Q: The target is a bacterial DUF2442 domain-containing protein: MGNELKKYFANPRKIKEVKPLENYILLITFDNGEKRKYSMKNELKGVFNILKDEEKFCSVFINEVGNVAWNIDDNIDSSVHWGNQIDLCKDMLYMESVPVSL

The starting binder is: GPKPYSDEEVEKIIKAIKEIFKEGKIGLSRVEVLEKMQEEFGIDVKKLPELVLSIWDIYRNYEYRQLP

Predicted starting complex, target first:
């Protein structure tokens, strides 16, 4: 992991856009124009178990730190209660996603 | 945007984060991580706040994926 991180952080990426697709797939556009897919299918456990609800999964957004995120309880203001938000690291998403069309 | 990060900066932060995890402190807030990095590991968090938090988030996400 350490050598992989050093290589990645020589030119790190930021997420420009995220779209939910069918079958718990995220379509992610990065700041350099790359489009990549990340499957949540095997990640819907623990803190991410709530994403089994497709409506919740589709409510994905890019949060204040640039990560892909979801609110746990829509009645709680996540800008005040950060514990009401689960997120996926933007850098992990780049390193583990697969290119869509190249 | 910010300049690319050197191998030395990345490695120093990785080592510090691994020490925090050895202490069992995976649940620190982002603010607490930055404070601990500065106070205990001598990392200039005003210069490198985004790198520190990015590496923290990567390791935290992998740790959560290992939980049942």
């Amino acid at each position: 992991m350490g050598n992989e991180l050093k290589k990645y952080f020589a030119n790190p990426r930021k997420i420009k856009e995220v779209k939910p697709l069918e079958n718990y797939i995220l379509l992610i556009t990065f700041d350099n124009g790359e489009k990549r897919k990340y499957s949540m299918k095997n990640e819907l456990k623990g803190v991410f178990n709530i994403l089994k609800d497709e409506e919740k999964f589709c409510s994905v957004f890019i949060n204040e730190v640039g990560n892909v995120a979801w609110n746990i309880d829509d009645n709680i203001d996540s800008s005040v209660h950060w514990g009401n938000q689960i997120d996926l690291c933007k850098d992990m998403l780049y390193m583990e996603s697969v290119p869509v069309s190249l | 945007g910010p300049k690319p990060y050197s191998d030395e900066e990345v490695e120093k932060i990785i080592k510090a984060i691994k020490e925090i995890f050895k202490e069992g402190k995976i649940g620190l807030s982002r603010v607490e991580v930055l404070e601990k990095m500065q106070e205990e590991f001598g990392i200039d968090v005003k210069k490198l706040p985004e790198l520190v938090l990015s590496i923290w988030d990567i390791y935290r996400n992998y740790e959560y994926r290992q939980l049942p």

A: Every structure and change in binding here is predicted rather than measured.

Q: Is the binder variant with I55D and Y62S a gain or a loss for binding?

A: A large predicted loss, with no reliable pose. I55 lay against target F9, while Y62 touched target M1 and M92 and hydrogen-bonded to E96. Small polar replacements probably cover this greasy surface poorly.

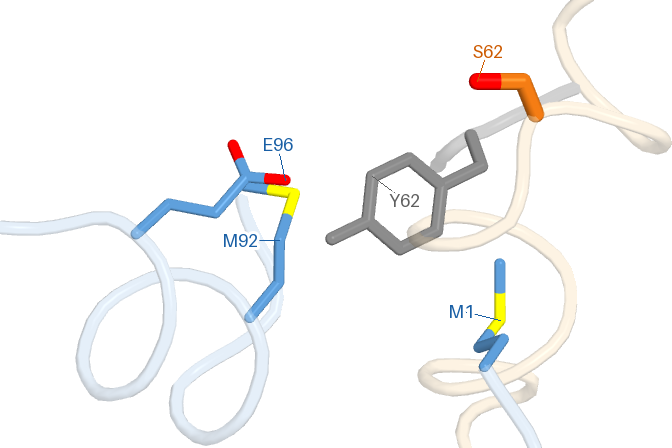
Y62S overlaid on the earlier pose by target M1, M92 and E96, with the old side chain gray, the new orange and target residues blue. Here and below, any dashes link polar atoms that lie close in one sampled model; some don't hold up in repeat predictions, and the text doesn't count them.

Q: Would I regret ordering R30K, L51W and R65V together?

A: Probably; predicted binding is far worse, and the binder's placement is uncertain. R30 formed a salt bridge with target D87, R65 with target E43 and E96, and L51 touched target F9. Valine cannot pair with acids, though any of these edits could be responsible.

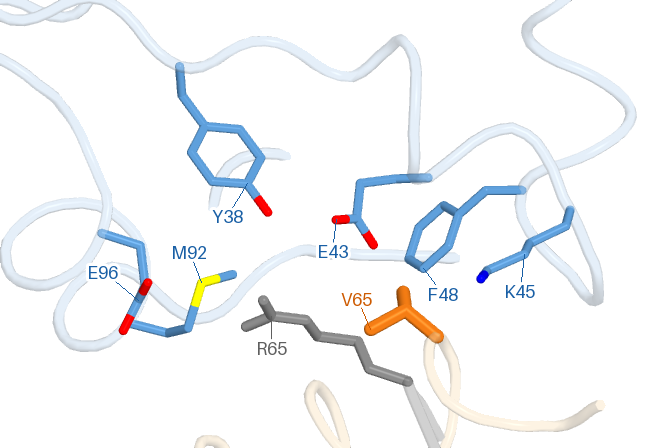
R65V beside target E43, M92 and E96.

Q: Is binding worse or better with V10R and I55F?

A: Far worse in the prediction, with no dependable pose. V10 rested on target L5 and K6, and I55 on target F9. Bulkier replacements may crowd this patch.

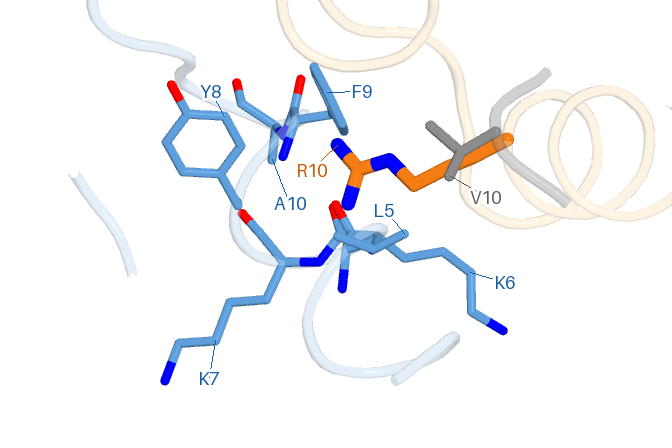
V10R overlaid on the earlier pose by target L5, K6 and F9.

Q: Does the E11N variant bind more tightly or more loosely than the incumbent, the best design so far?

A: More loosely, as modelled. In the binder's first helix, a salt bridge to target K6 becomes a hydrogen bond, suggesting that the negative charge matters.

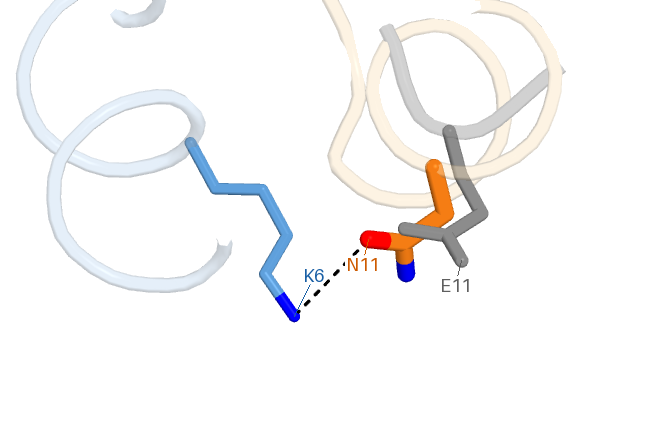
E11N beside target K6.

Q: Is Y62M a gain or a loss?

A: A predicted gain, making this the incumbent. In the third helix, methionine keeps tyrosine's contact with target M1 but gives up M92 and E96. Binder R65 now reaches target M92 and hydrogen-bonds to Y38, so removing the ring may let it settle better.

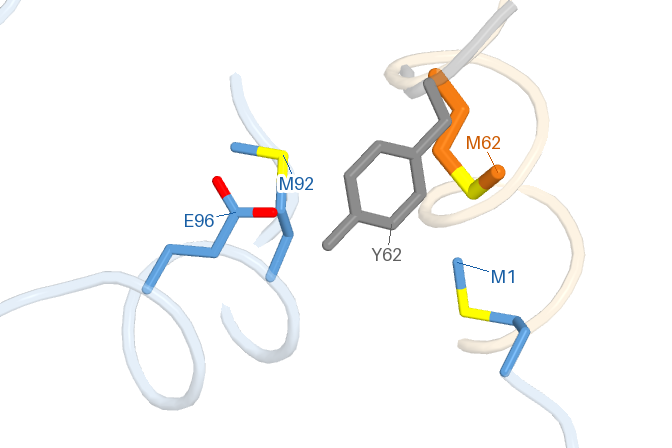
Y62M beside target M1, M92 and E96.

Q: Would I regret adding D7A, I14E and E63Y?

A: No, predicted binding improves, and all three carry forward. Positions 7 and 14 still touch target K6 and L5 respectively, and 63 still has no stable contact. Binder Y5 gains a backbone hydrogen bond with target F9, but no single edit can be credited.

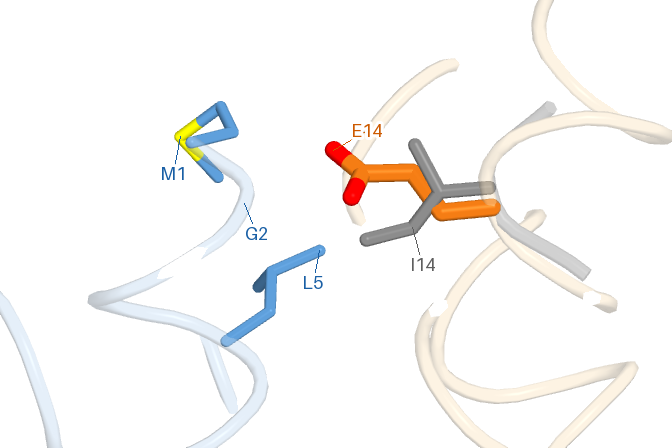
I14E beside target M1, G2 and L5.

Q: Is binding worse or better with R65H?

A: Predicted to be worse. Histidine hydrogen-bonds to target E43 and touches F48 and M92, but loses the Y38 hydrogen bond and both salt bridges. This acidic patch seems to prefer a long, positive side chain.

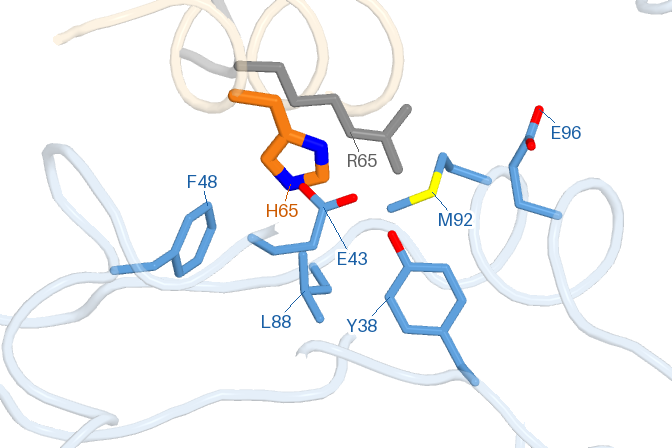
R65H beside target Y38, E43, F48, M92 and E96.

Q: Does N61R bind more tightly or more loosely than the incumbent?

A: More loosely, as computed. Asparagine hydrogen-bonded to the backbone of target D87 and C89; arginine reaches target Y38 and E43 instead. Binder D57 and R60 also lose their links to target N67 and D87, suggesting that the longer side chain disrupts a polar network.

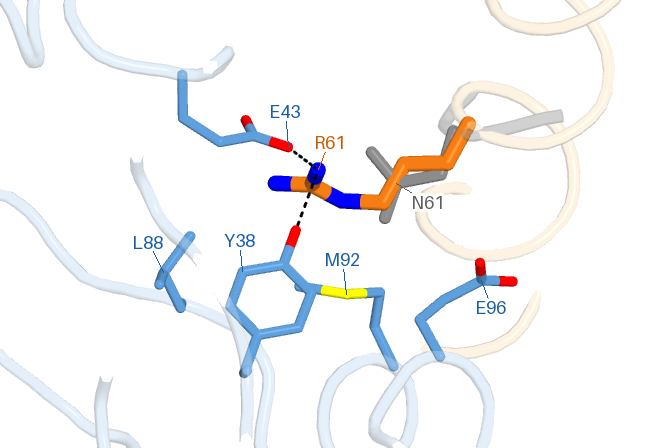
N61R by target Y38, E43 and M92, with the old binder overlaid on the new pose.

Q: Are D57F, N61W and R65Y together a gain or a loss?

A: A large predicted loss. F57 keeps contact with target C89 but drops the N67 hydrogen bond. W61 trades its bonds to the target backbone for one to Y38, and Y65 only grazes the target. The rings apparently cannot replace the lost polar pairings.

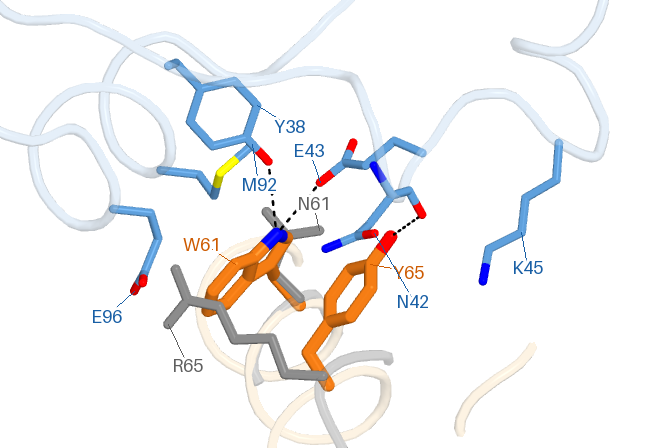
N61W and R65Y by target Y38, E43 and E96, with the old binder overlaid on the new pose.

Q: Would I regret ordering P2Y, I55V and I58L?

A: Probably; predicted binding worsens. Position 2 leaves target K14, while V55 still meets target F9. Position 58 shifts from target F9, C89, D91 and M95 to M1 and L5, so shape may matter there, though that edit isn't isolated.

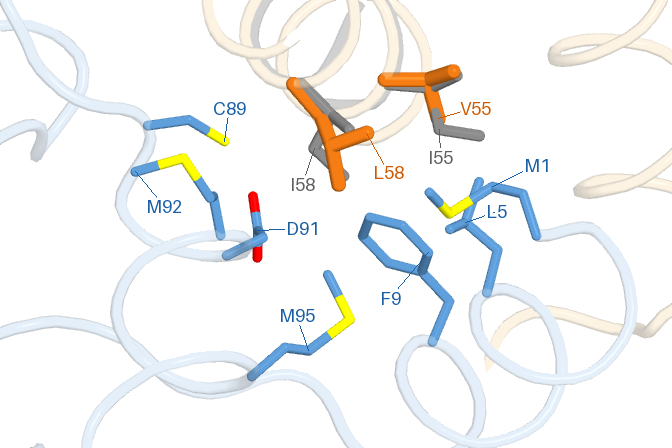
I58L and I55V beside target M1, L5, F9 and C89.

Q: Is binding worse or better with Y5I and S54R?

A: Worse, as modelled. Position 5 leaves target F9 and P12 for K6. Serine's hydrogen bonds to target K90 and D91 give way to a salt bridge with D91 and a backbone bond to R13, but arginine's charge near K90 may offset those gains.

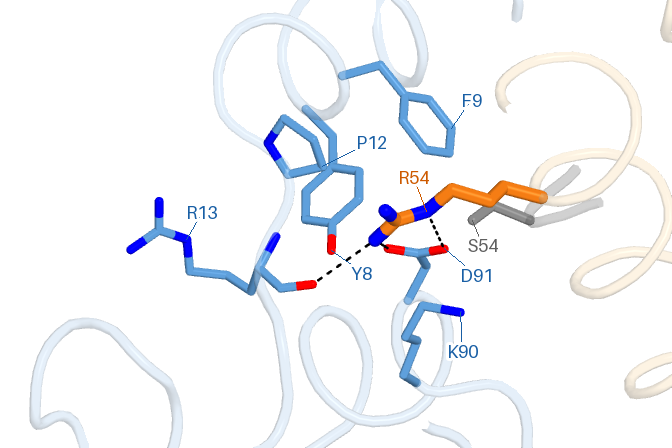
S54R beside target F9, R13, K90 and D91.

Q: Does E11R with R60T bind more tightly or more loosely?

A: It is expected to bind more loosely. Position 11 loses its salt bridge to target K6, and position 60 its bridge to target D87. Both losses plausibly contribute.

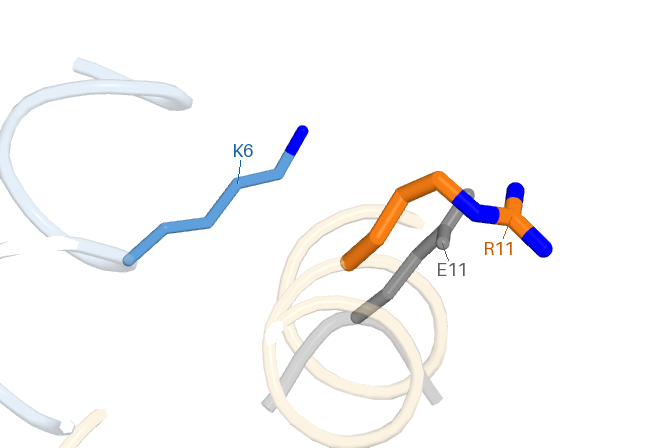
E11R beside target K6.

Q: Are Y5F, E11R and E50D a gain or a loss?

A: A predicted loss. F5 still touches target F9 but loses the backbone bond and the P12 contact. R11 again forfeits the bridge to target K6, while position 50 has no lasting contact either way. Binder R30 also loses its bridge to target D87, so the cause may be shared.

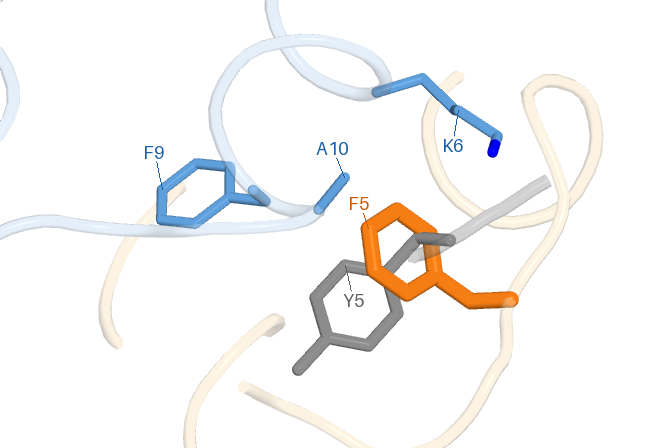
Y5F by target K6, F9 and A10, with the old binder overlaid on the new pose.

Q: Would I regret P2S, E11D and N61R?

A: Probably; computed binding gets worse. S2 retains contact with target K14, and D11 the bridge to target K6. R61 again gives up the bonds to the target backbone, and its result alone makes it the likeliest cause.

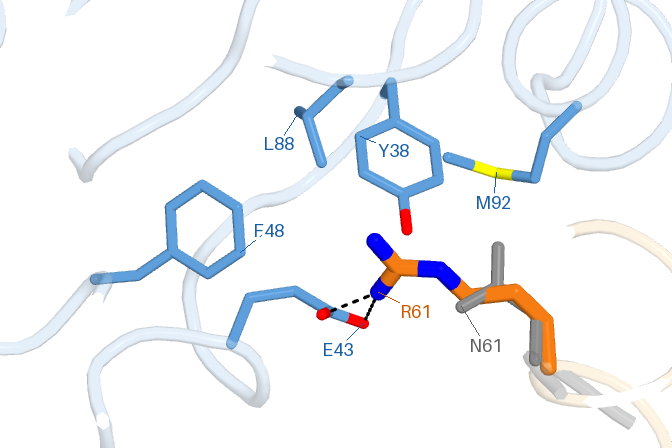
N61R by target E43, L88 and M92, with the old binder overlaid on the new pose.

Q: Is binding worse or better with P4G and G27D?

A: Better in the prediction, so both loop edits join the incumbent. G4, like the proline, only brushes the target around F9 and A10, and D27 newly grazes target W82. Such faint contacts don't explain the gain.

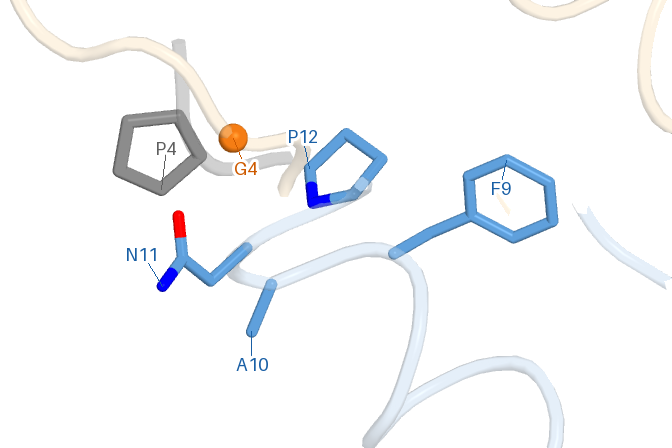
P4G beside target F9, A10, N11 and P12.

Q: Does Y5Q bind more tightly or more loosely than that incumbent?

A: Far more loosely, as modelled. This loop position keeps its backbone bond and packing with target F9 but loses P12. Aromatic rings stack well on proline, which may be what glutamine cannot supply.

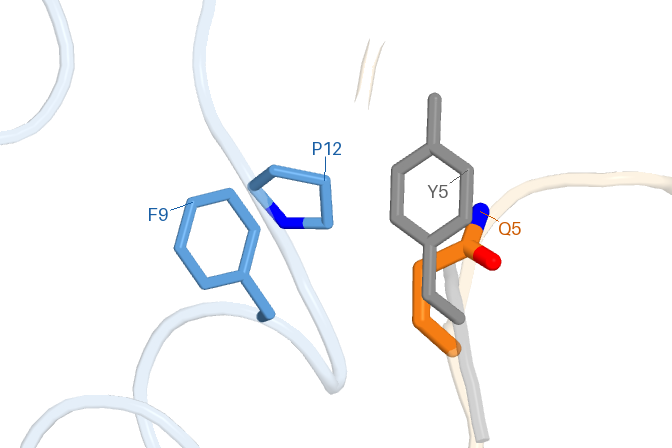
Y5Q beside target F9 and P12.

Q: Is E14D with R60G a gain or a loss?

A: A large predicted loss, leaving no trustworthy pose. E14 lay against target L5, and R60 paired with target D87. Aspartate has less reach, while glycine removes the charge and may destabilize the third helix.

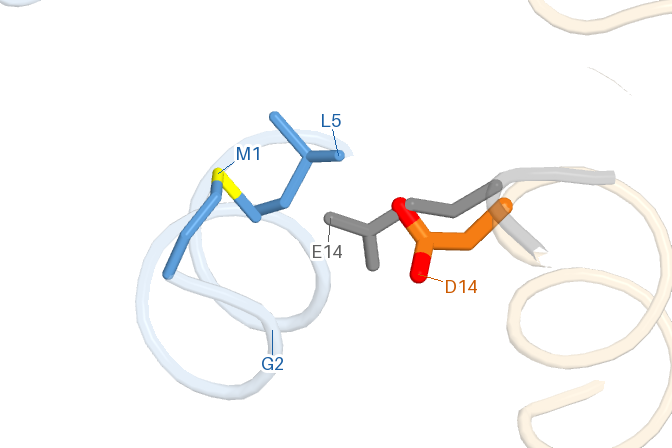
E14D overlaid on the earlier pose by target M1, G2 and L5.

Q: Would I regret ordering V10E and R60K?

A: Probably; predicted binding is far worse, and the pose is unresolved. Lysine keeps the charge that paired with target D87. I suspect the acid replacing valine against target L5, K6 and F9, although neither edit is seen alone.

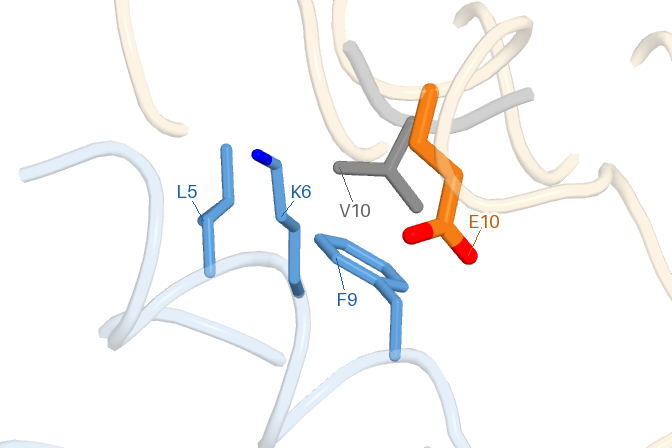
V10E overlaid on the earlier pose by target L5, K6 and F9.

Q: Is binding worse or better with R60Y?

A: Predicted to be worse. Tyrosine loses the salt bridge to target D87 and finds no stable partner, which supports a role for arginine's charge and reach.

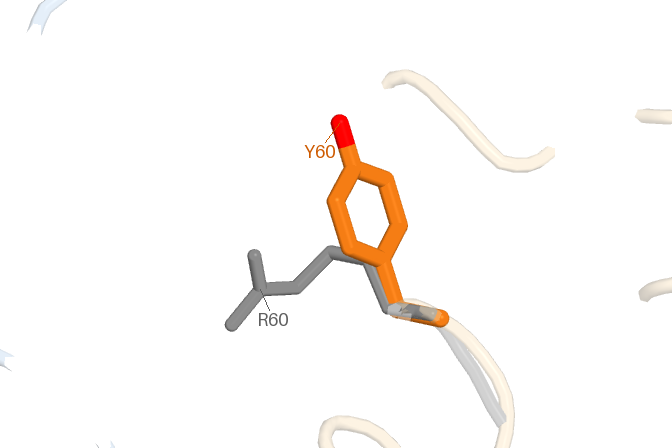
R60Y, with the old binder overlaid on the new pose and no target residue near enough to draw.

Q: Which design is best overall?

A: The one carrying P4G, D7A, I14E, G27D, Y62M and E63Y. It is predicted to bind far better than the start, with a confidently modelled interface: GPKGYSAEEVEKIEKAIKEIFKEGKIDLSRVEVLEKMQEEFGIDVKKLPELVLSIWDIYRNMYYRQLP

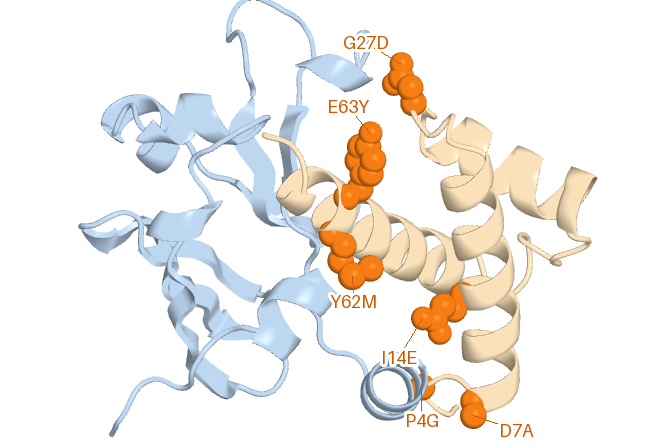
The final complex, with the target pale blue, the binder pale orange and side chains that differ from the start as orange spheres.

Q: What does this target want from a binder?

A: The predictions favor nonpolar cover around target F9, supplied by binder V10, L51, I55 and I58, with tyrosine at binder position 5 reaching target P12. Methionine is preferred to tyrosine at position 62, beside target M1.

They also favor matched charges: an acid at binder position 11 for target K6, arginines at 30 and 60 for target D87, and arginine at 65 for target E43 and E96. Short polar side chains supply hydrogen bonds, from binder S54 to target K90 and D91, D57 to target N67, and N61 to the target backbone.

Single edits support the choices at 5, 11, 60, 61, 62 and 65; the rest lean on contacts and combined edits. The predictions argue against removing the salt bridges, enlarging position 61 or losing the ring at 5, and, less certainly, against placing a charge at 10 or 55.